Engineer: The target is competence protein ComFB from Oceanospirillum: MLFQNVQNYYEKLVFDELVKRGFMLGYEEGYVEDIACIALNNLPCQYIRFEVDMGFFLSSEDYQLMRSQVSQALDEAILFINEKIKQPRIEHE

The starting design is a nanobody: QLQLVESGGGLVQAGGSMRLSCAASRNIADDNLGWHRQAPGKQRELVAKIIDGEISYADSVKGRFTISRDNTKNTVYLQMNSLKVEDTAVYYCAAVSTRDMRKYWGQGTQVTVSS

Folding the sequences together gives this model.
Amino acid sequence: MLFQNVQNYYEKLVFDELVKRGFMLGYEEGYVEDIACIALNNLPCQYIRFEVDMGFFLSSEDYQLMRSQVSQALDEAILFINEKIKQPRIEHE
Amino acid sequence: QLQLVESGGGLVQAGGSMRLSCAASRNIADDNLGWHRQAPGKQRELVAKIIDGEISYADSVKGRFTISRDNTKNTVYLQMNSLKVEDTAVYYCAAVSTRDMRKYWGQGTQVTVSS
Repeated sequence: MLFQNVQNYYEKLVFDELVKRGFMLGYEEGYVEDIACIALNNLPCQYIRFEVDMGFFLSSEDYQLMRSQVSQALDEAILFINEKIKQPRIEHE
Repeated sequence: QLQLVESGGGLVQAGGSMRLSCAASRNIADDNLGWHRQAPGKQRELVAKIIDGEISYADSVKGRFTISRDNTKNTVYLQMNSLKVEDTAVYYCAAVSTRDMRKYWGQGTQVTVSS
């Protein structure tokens, strides 16, 4: 990547939601990464400079919409992976 | 960047107790934390976790193992009681950093439970 400090803000939002759902500790990394890829490919892009806090630049309403879109994209990605590509490999609780 | 180093493993008789430690190279108060284990020939499994302050355990260790952390020492612990031979494994510490957007692993510590 030519730009070391440019990132898609939806990557952060997807990661944060996966953390909140317990996926980063509870499931195999390949499964989680496949889910993240599918979700990100079904989300728009919002490129920002790394370390910018988008919470200062977005209205509360816009931020909530983005979070809702992330949640929906992850739900759909999980269903897709579980139905068509592979069985989840649970690292157990 | 985060480094995790497990310690406290070794040989213990069935029914015994052992405490594992995982020293972190920085403050981990905001990280999600887990202990995993991998027995020979088996897949790695999560045995205990702290997510947003909520603690949970795998059914196979519930009531016998206790995860905790000491944020002043940047250390996470796994207290293992009533150990069984099937608890024999390499135990790994994991931390998930929302700041770094990545998961970190320690190199593991061997626990061997003999009958």

How does it sit?

Analyst: All structures and binding outcomes here are computed predictions, not measurements. Numbering is sequential along each chain, without an antibody scheme.

The binder covers a target helix and the following loop. In CDR3, Met101 lies against target Glu11, Lys12 and Phe15, Thr98 against target Val19, and Val96 against target Phe15, Met24 and Leu25. Ile51 in CDR2 meets target Gly22 and Leu25. Framework His36 hydrogen-bonds to the target's Leu25 backbone, while binder Lys103 and Trp105 engage target Glu29.

Engineer: The first step changes two of those helix contacts. What do Thr98Val and Met101Leu do to binding?

Analyst: Predicted binding suffers greatly, and the binder has no reliable placement. Losing threonine's hydroxyl or methionine's flexible reach could be responsible.

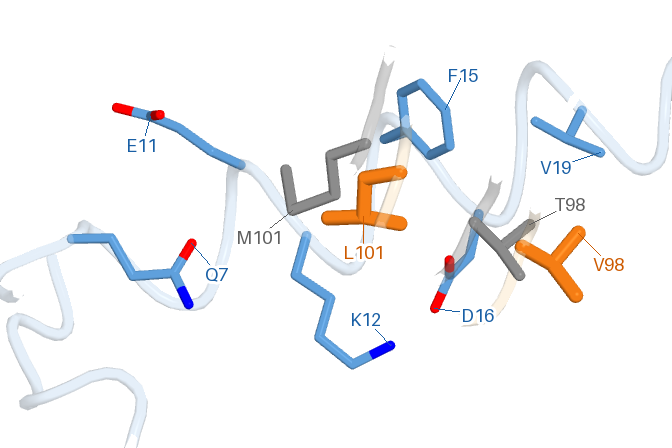
Thr98Val and Met101Leu near target Lys12, Phe15 and Val19, with old side chains gray, new ones orange and target residues blue. Dashes in these pictures mark polar contacts in a single prediction; the discussion ignores those that don't recur across predictions.

Engineer: Gly34 in CDR1 grazes target Leu25, and Met101 rests on the helix. Where does Gly34Phe with Met101Leu rank?

Analyst: Far below the start in predicted binding, with no dependable pose. A ring may not fit where glycine was, though Met101Leu is also a suspect.

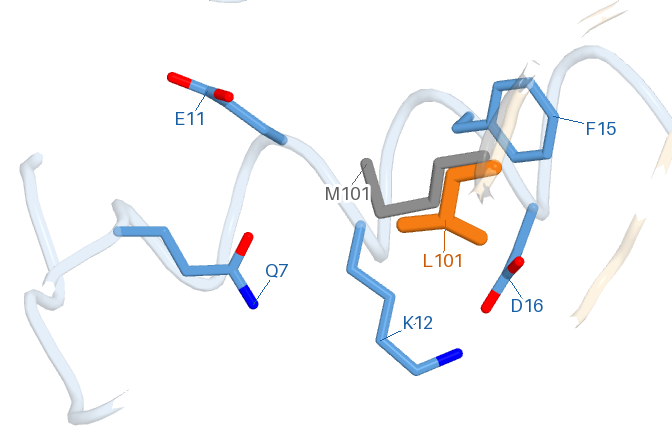
Met101Leu beside target Glu11, Lys12 and Phe15.

Engineer: Binder Leu33, like Gly34, only brushes target Leu25. Could Leu33Phe with Gly34Arg tighten the hold?

Analyst: No, the expected hold is much looser, and no clear arrangement emerges. The added bulk may crowd the interface or disturb the nanobody's own packing.

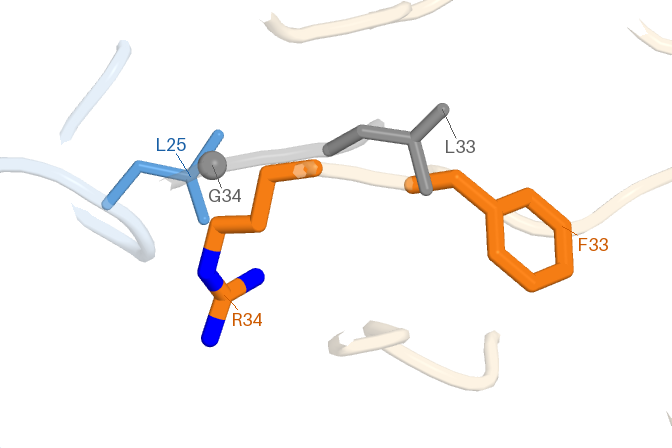
Leu33Phe and Gly34Arg near target Leu25.

Engineer: Ile51 touches target Gly22 and Leu25, while Arg99 in CDR3 has no steady partner. What is the effect of Ile51Met with Arg99Ser?

Analyst: Predicted binding improves, making this the best design so far, and both changes carry forward. Met51 keeps only target Gly22, and Ser99 has no steady partner either, so the contacts don't explain the gain.

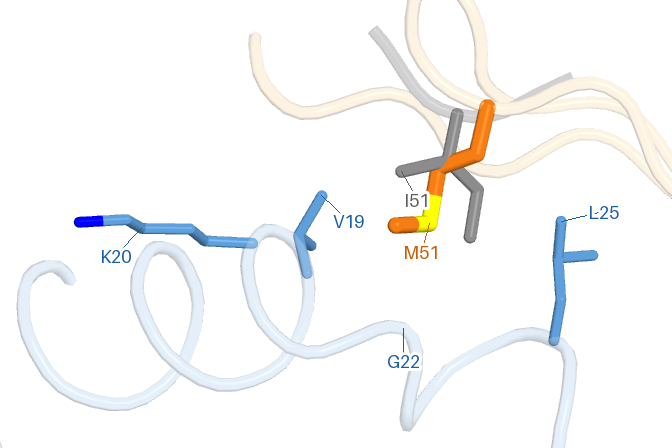
Ile51Met beside target Val19, Lys20, Gly22 and Leu25.

Engineer: Met51 now meets target Gly22, and Met101 still covers target Glu11, Lys12 and Phe15. How does Met51Val with Met101Phe compare?

Analyst: It is predicted to fall far below the best design so far, with no trustworthy pose. Valine may be too short, or phenylalanine too rigid for the helix surface.

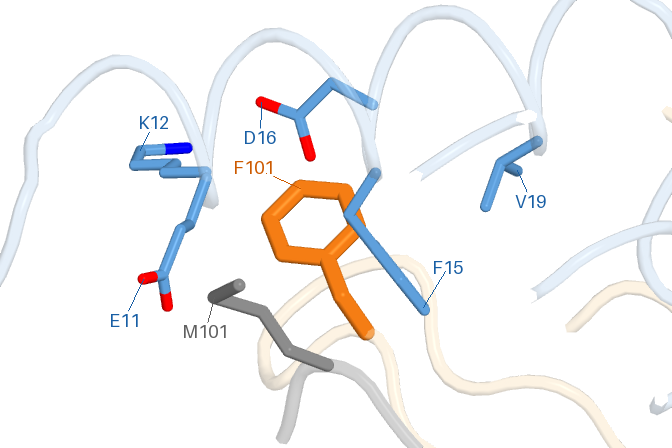
Met101Phe, laid onto the earlier design's pose, near target Glu11, Lys12 and Phe15.

Engineer: Val96 sits against target Phe15, Met24 and Leu25, and Thr98 against target Val19. Could Val96Ile with Thr98Leu grip more tightly?

Analyst: No, the modelled grip is far weaker, and the binder's position becomes uncertain. Even a hydrophobic patch may lack room for larger aliphatic side chains.

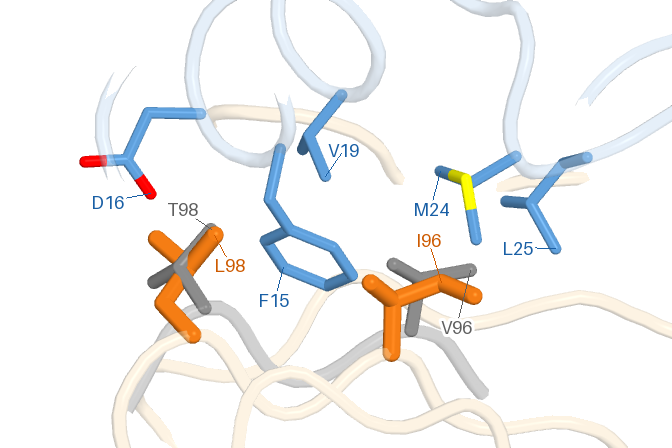
Val96Ile and Thr98Leu near target Phe15, Val19, Met24 and Leu25.

Engineer: Lys103 in CDR3 touches target Met24 and hydrogen-bonds to its backbone. What does Lys103Ile do alongside Thr98Leu, at the contact with target Val19?

Analyst: Computed binding drops sharply, without a settled pose. Isoleucine cannot make lysine's side-chain hydrogen bond, but Thr98Leu could equally be the problem.

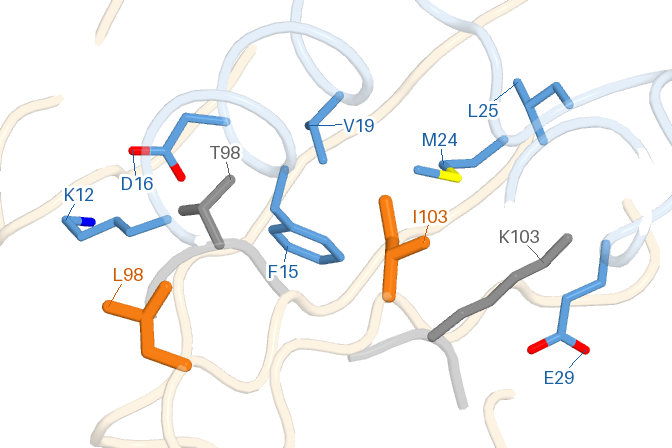
Lys103Ile and Thr98Leu near target Val19, Met24 and Glu29.

Engineer: Next to Met101 on the helix, binder Arg102 skims target Phe15. Where does Met101Ile with Arg102Thr rank?

Analyst: Far below the best design so far in the predictions, which cannot place it reliably. Two neighbouring beta-branched residues might distort CDR3.

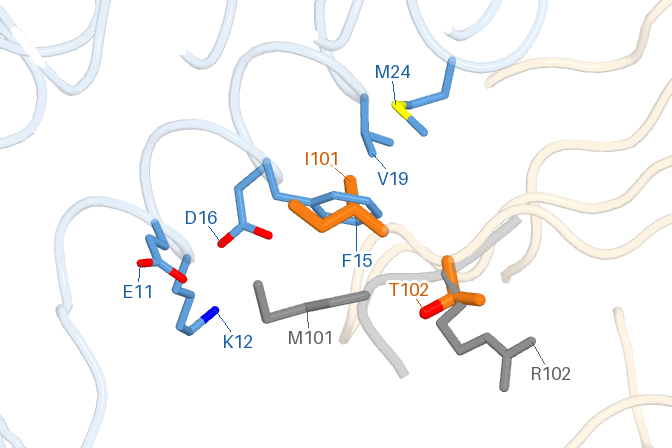
Met101Ile and Arg102Thr, laid onto the earlier design's pose, near target Lys12 and Phe15.

Engineer: Asn32 in CDR1 hardly reaches target Val19 and Leu25, and Met51 lies on target Gly22. Could Asn32Glu with Met51Ile strengthen the hold?

Analyst: Yes, a tighter hold is predicted, and both changes are kept. Glu32 lies against target Gly22, Met24 and Leu25, hydrogen-bonding to the backbone of the latter two. The restored Ile51 meets target Val19 and Lys20.

Binder Lys49 gains a hydrogen bond to the target's Gly22 backbone, and binder Leu46 reaches target Gly26, although His36 and Trp105 lose their hydrogen bonds. Since position 51 merely reverts, glutamate's longer reach to the loop is the likelier cause.

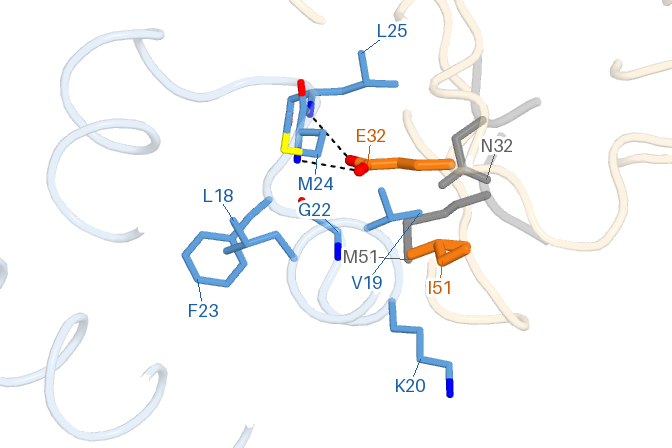
Asn32Glu and Met51Ile near target Val19, Lys20, Gly22, Met24 and Leu25.

Engineer: With Glu32 on that loop and Ile51 on the helix, what do Glu32Met and Ile51Met do?

Analyst: Predicted binding suffers. Met32 touches target Val19, Gly22 and Leu25 without the backbone hydrogen bonds, and Met51 keeps only target Val19. Hydrophobic contact apparently fails to replace what is lost.

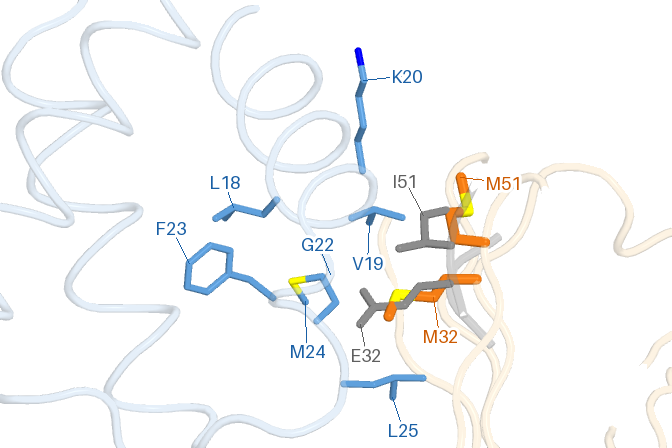
Glu32Met and Ile51Met near target Val19, Gly22 and Leu25.

Engineer: Thr98 now touches target Val19 and bonds through its own backbone to target Lys12. How does Thr98Val rank when paired with Glu32Asn at the loop contact?

Analyst: Far below the best design so far, as modelled. Val98 keeps target Val19 but loses the hydrogen bond, Asn32 makes only glancing contact, and binder Lys49 loses its bonds to the loop. Anchoring seems to weaken on both helix and loop.

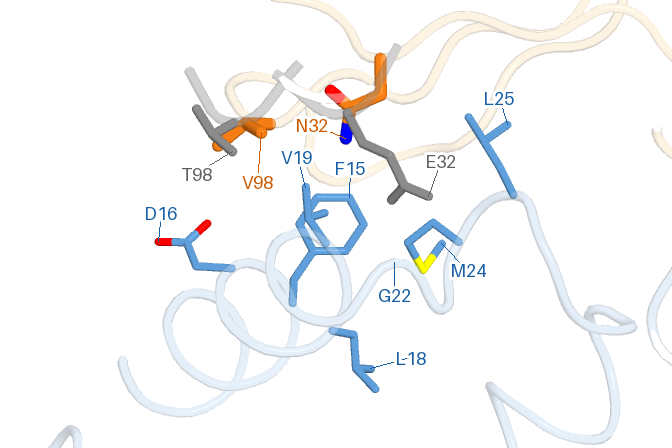
Glu32Asn and Thr98Val near target Val19, Met24 and Leu25.

Engineer: Glu32 holds the loop, and Met101 covers target Lys12 and Phe15. Could Glu32Val with Met101Trp hold more tightly?

Analyst: No, the predicted hold is far looser, with no clear docking position. Valine has no side-chain hydrogen bonds to offer, and tryptophan may be too bulky.

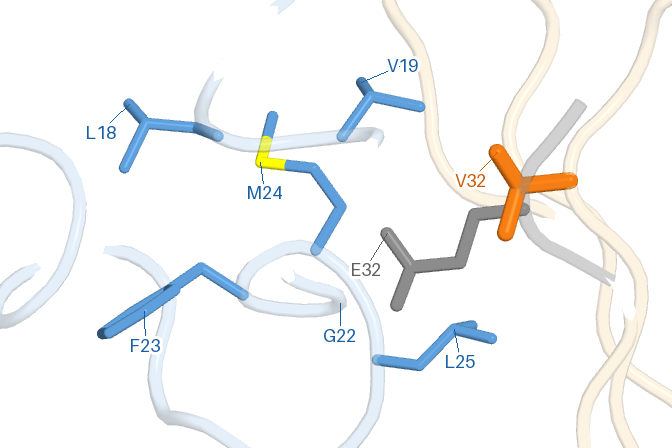
Glu32Val beside target Gly22, Met24 and Leu25.

Engineer: What is the effect of Glu32Phe with Gly34Phe, replacing the loop-bound glutamate and the glycine that grazes target Leu25?

Analyst: Expected binding is much poorer, and no convincing complex emerges. Two rings may crowd the loop while removing its polar partner.

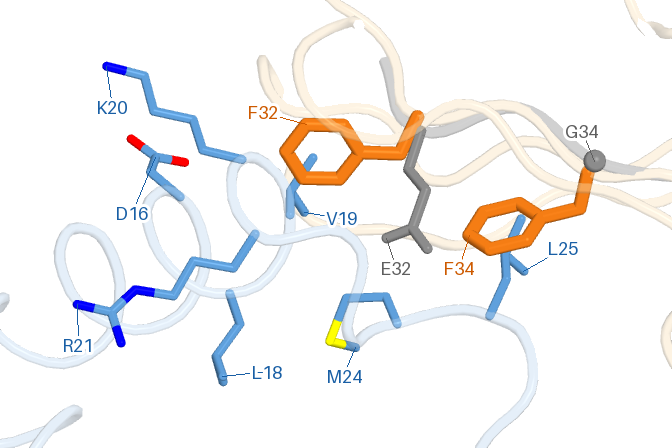
Glu32Phe and Gly34Phe, laid onto the earlier design's pose, near target Val19, Met24 and Leu25.

Engineer: Where does Glu32Asn with Met101Phe rank, again altering the contacts with the loop and with target Lys12 and Phe15?

Analyst: Far below the best design so far in predicted binding, with its placement unresolved. Shorter reach at 32 and a stiff ring at 101 could both contribute.

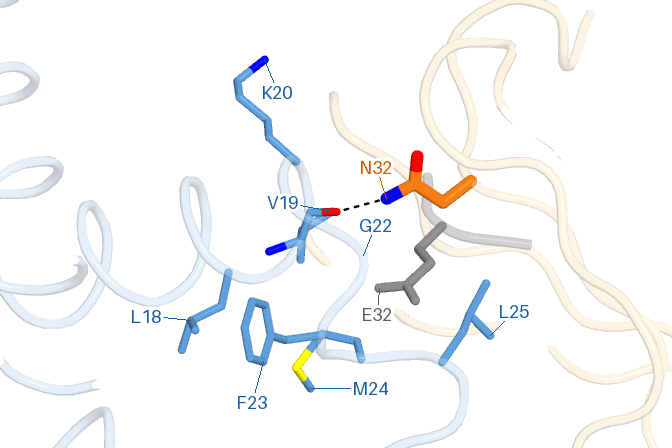
Glu32Asn beside target Gly22, Met24 and Leu25.

Engineer: Lys49 in CDR2 bonds to the target backbone at Gly22 and Leu25, and binder Lys103 does so at Met24. Both touch target Leu25, while Thr98 meets target Lys12 and Val19. Could Lys49Met, Thr98Tyr and Lys103Leu tighten the hold?

Analyst: Yes, the computed hold is tighter, and all three carry forward. Tyr98 keeps the backbone bond to target Lys12 and spreads across target Asp16, Val19 and Lys20. Met49 rests on target Leu25, while Leu103 only brushes the loop.

The lysines' hydrogen bonds disappear, as does Glu32's to target Met24, but His36 regains its bond to target Leu25. Broader helix coverage by the ring may outweigh the losses, though no single change can be credited.

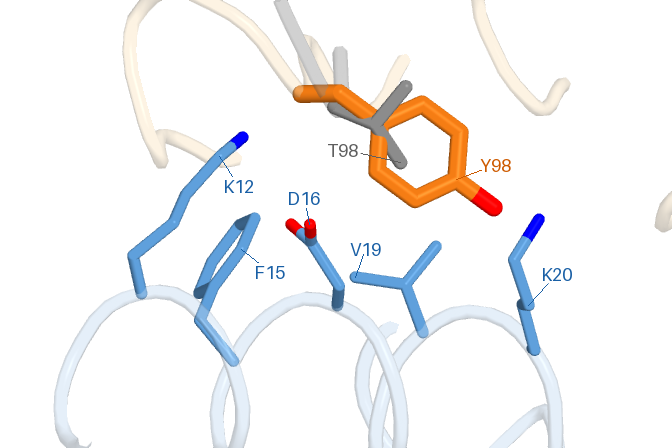
Thr98Tyr beside target Lys12, Asp16, Val19 and Lys20.

Engineer: Ile51 now touches target Lys20, Gly22 and Leu25, Tyr98 covers the helix, and Ser99 skims target Lys12. What do Ile51Leu, Tyr98Asp and Ser99Asp do?

Analyst: Predicted binding suffers badly. Leu51 keeps only target Gly22, and Asp99 has no lasting contact. Asp98 forms a salt bridge with target Lys12 but sits near target Asp16, so repulsion and lost packing probably outweigh that bridge.

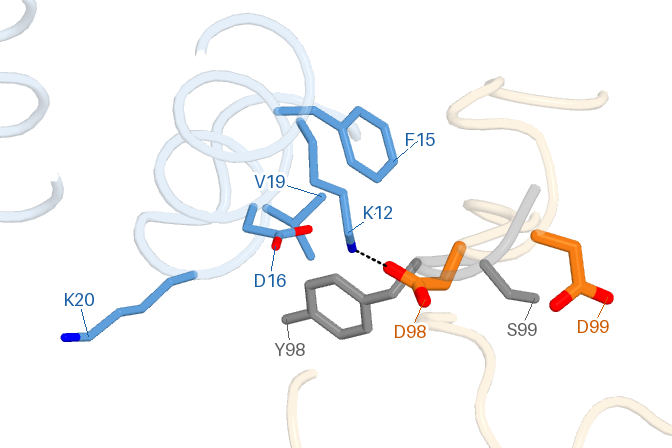
Tyr98Asp and Ser99Asp near target Lys12 and Asp16.

Engineer: Met49 rests on target Leu25, which Ala94 in CDR3 scarcely reaches. How does Met49Phe with Ala94Trp rank?

Analyst: Far below the best design so far, by prediction, and without a reliable pose. The space around target Leu25 is probably too small for both rings.

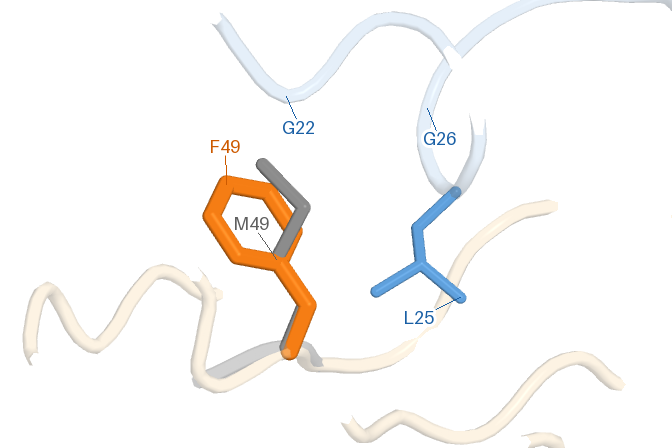
Met49Phe, laid onto the earlier design's pose, near target Gly22, Leu25 and Gly26.

Engineer: Ile51 bridges helix and loop, and Tyr98 spans target Asp16, Val19 and Lys20. Could Ile51Val with Tyr98Val improve the grip?

Analyst: No, a looser grip is predicted. Val51 loses target Leu25, and Val98 only grazes the helix. Both seem too short to maintain the packing.

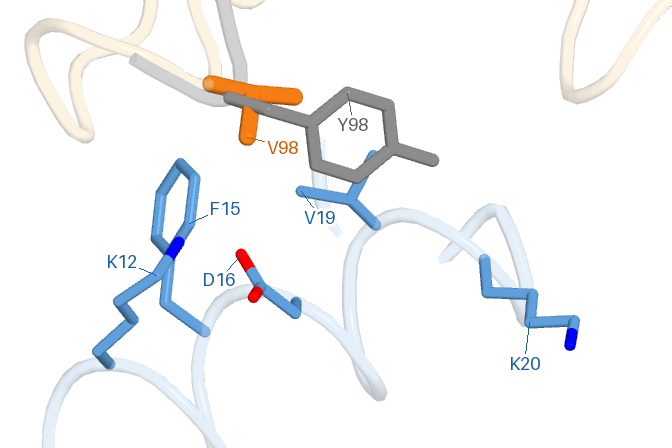
Tyr98Val beside target Asp16, Val19 and Lys20.

Engineer: Which design is best overall?

Analyst: The one carrying Asn32Glu, Lys49Met, Thr98Tyr, Arg99Ser and Lys103Leu. It is predicted to bind far better than the start, with a confidently modelled interface. Its sequence is: QLQLVESGGGLVQAGGSMRLSCAASRNIADDELGWHRQAPGKQRELVAMIIDGEISYADSVKGRFTISRDNTKNTVYLQMNSLKVEDTAVYYCAAVSYSDMRLYWGQGTQVTVSS

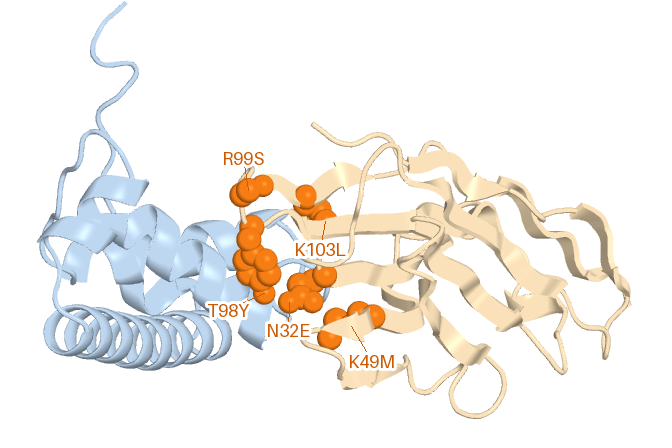
The final complex, with the target pale blue, the binder pale orange and side chains that differ from the start as orange spheres.

Engineer: What does this target want from a binder?

Analyst: Along the helix, the predictions favor broad packing. That means aromatic Tyr98 over target Asp16, Val19 and Lys20, flexible Met101 on target Lys12 and Phe15, and compact Val96 among target Phe15, Val19 and Leu25. Binder Asp52 adds a salt bridge to target Lys20.

Around target Leu25, they favor hydrophobic Met49 and Ile51 on the binder, with His36 hydrogen-bonding to the target backbone. Glutamate is preferred at binder position 32, although its final contact is packing against target Val19, so loop hydrogen bonds may not be the whole explanation.

They disfavor designs with bulk at binder positions 34 or 94, replacements for Glu32 or Met101, or aspartate, valine or leucine at 98. Every change comes with at least one other, so these preferences remain inferences from combinations.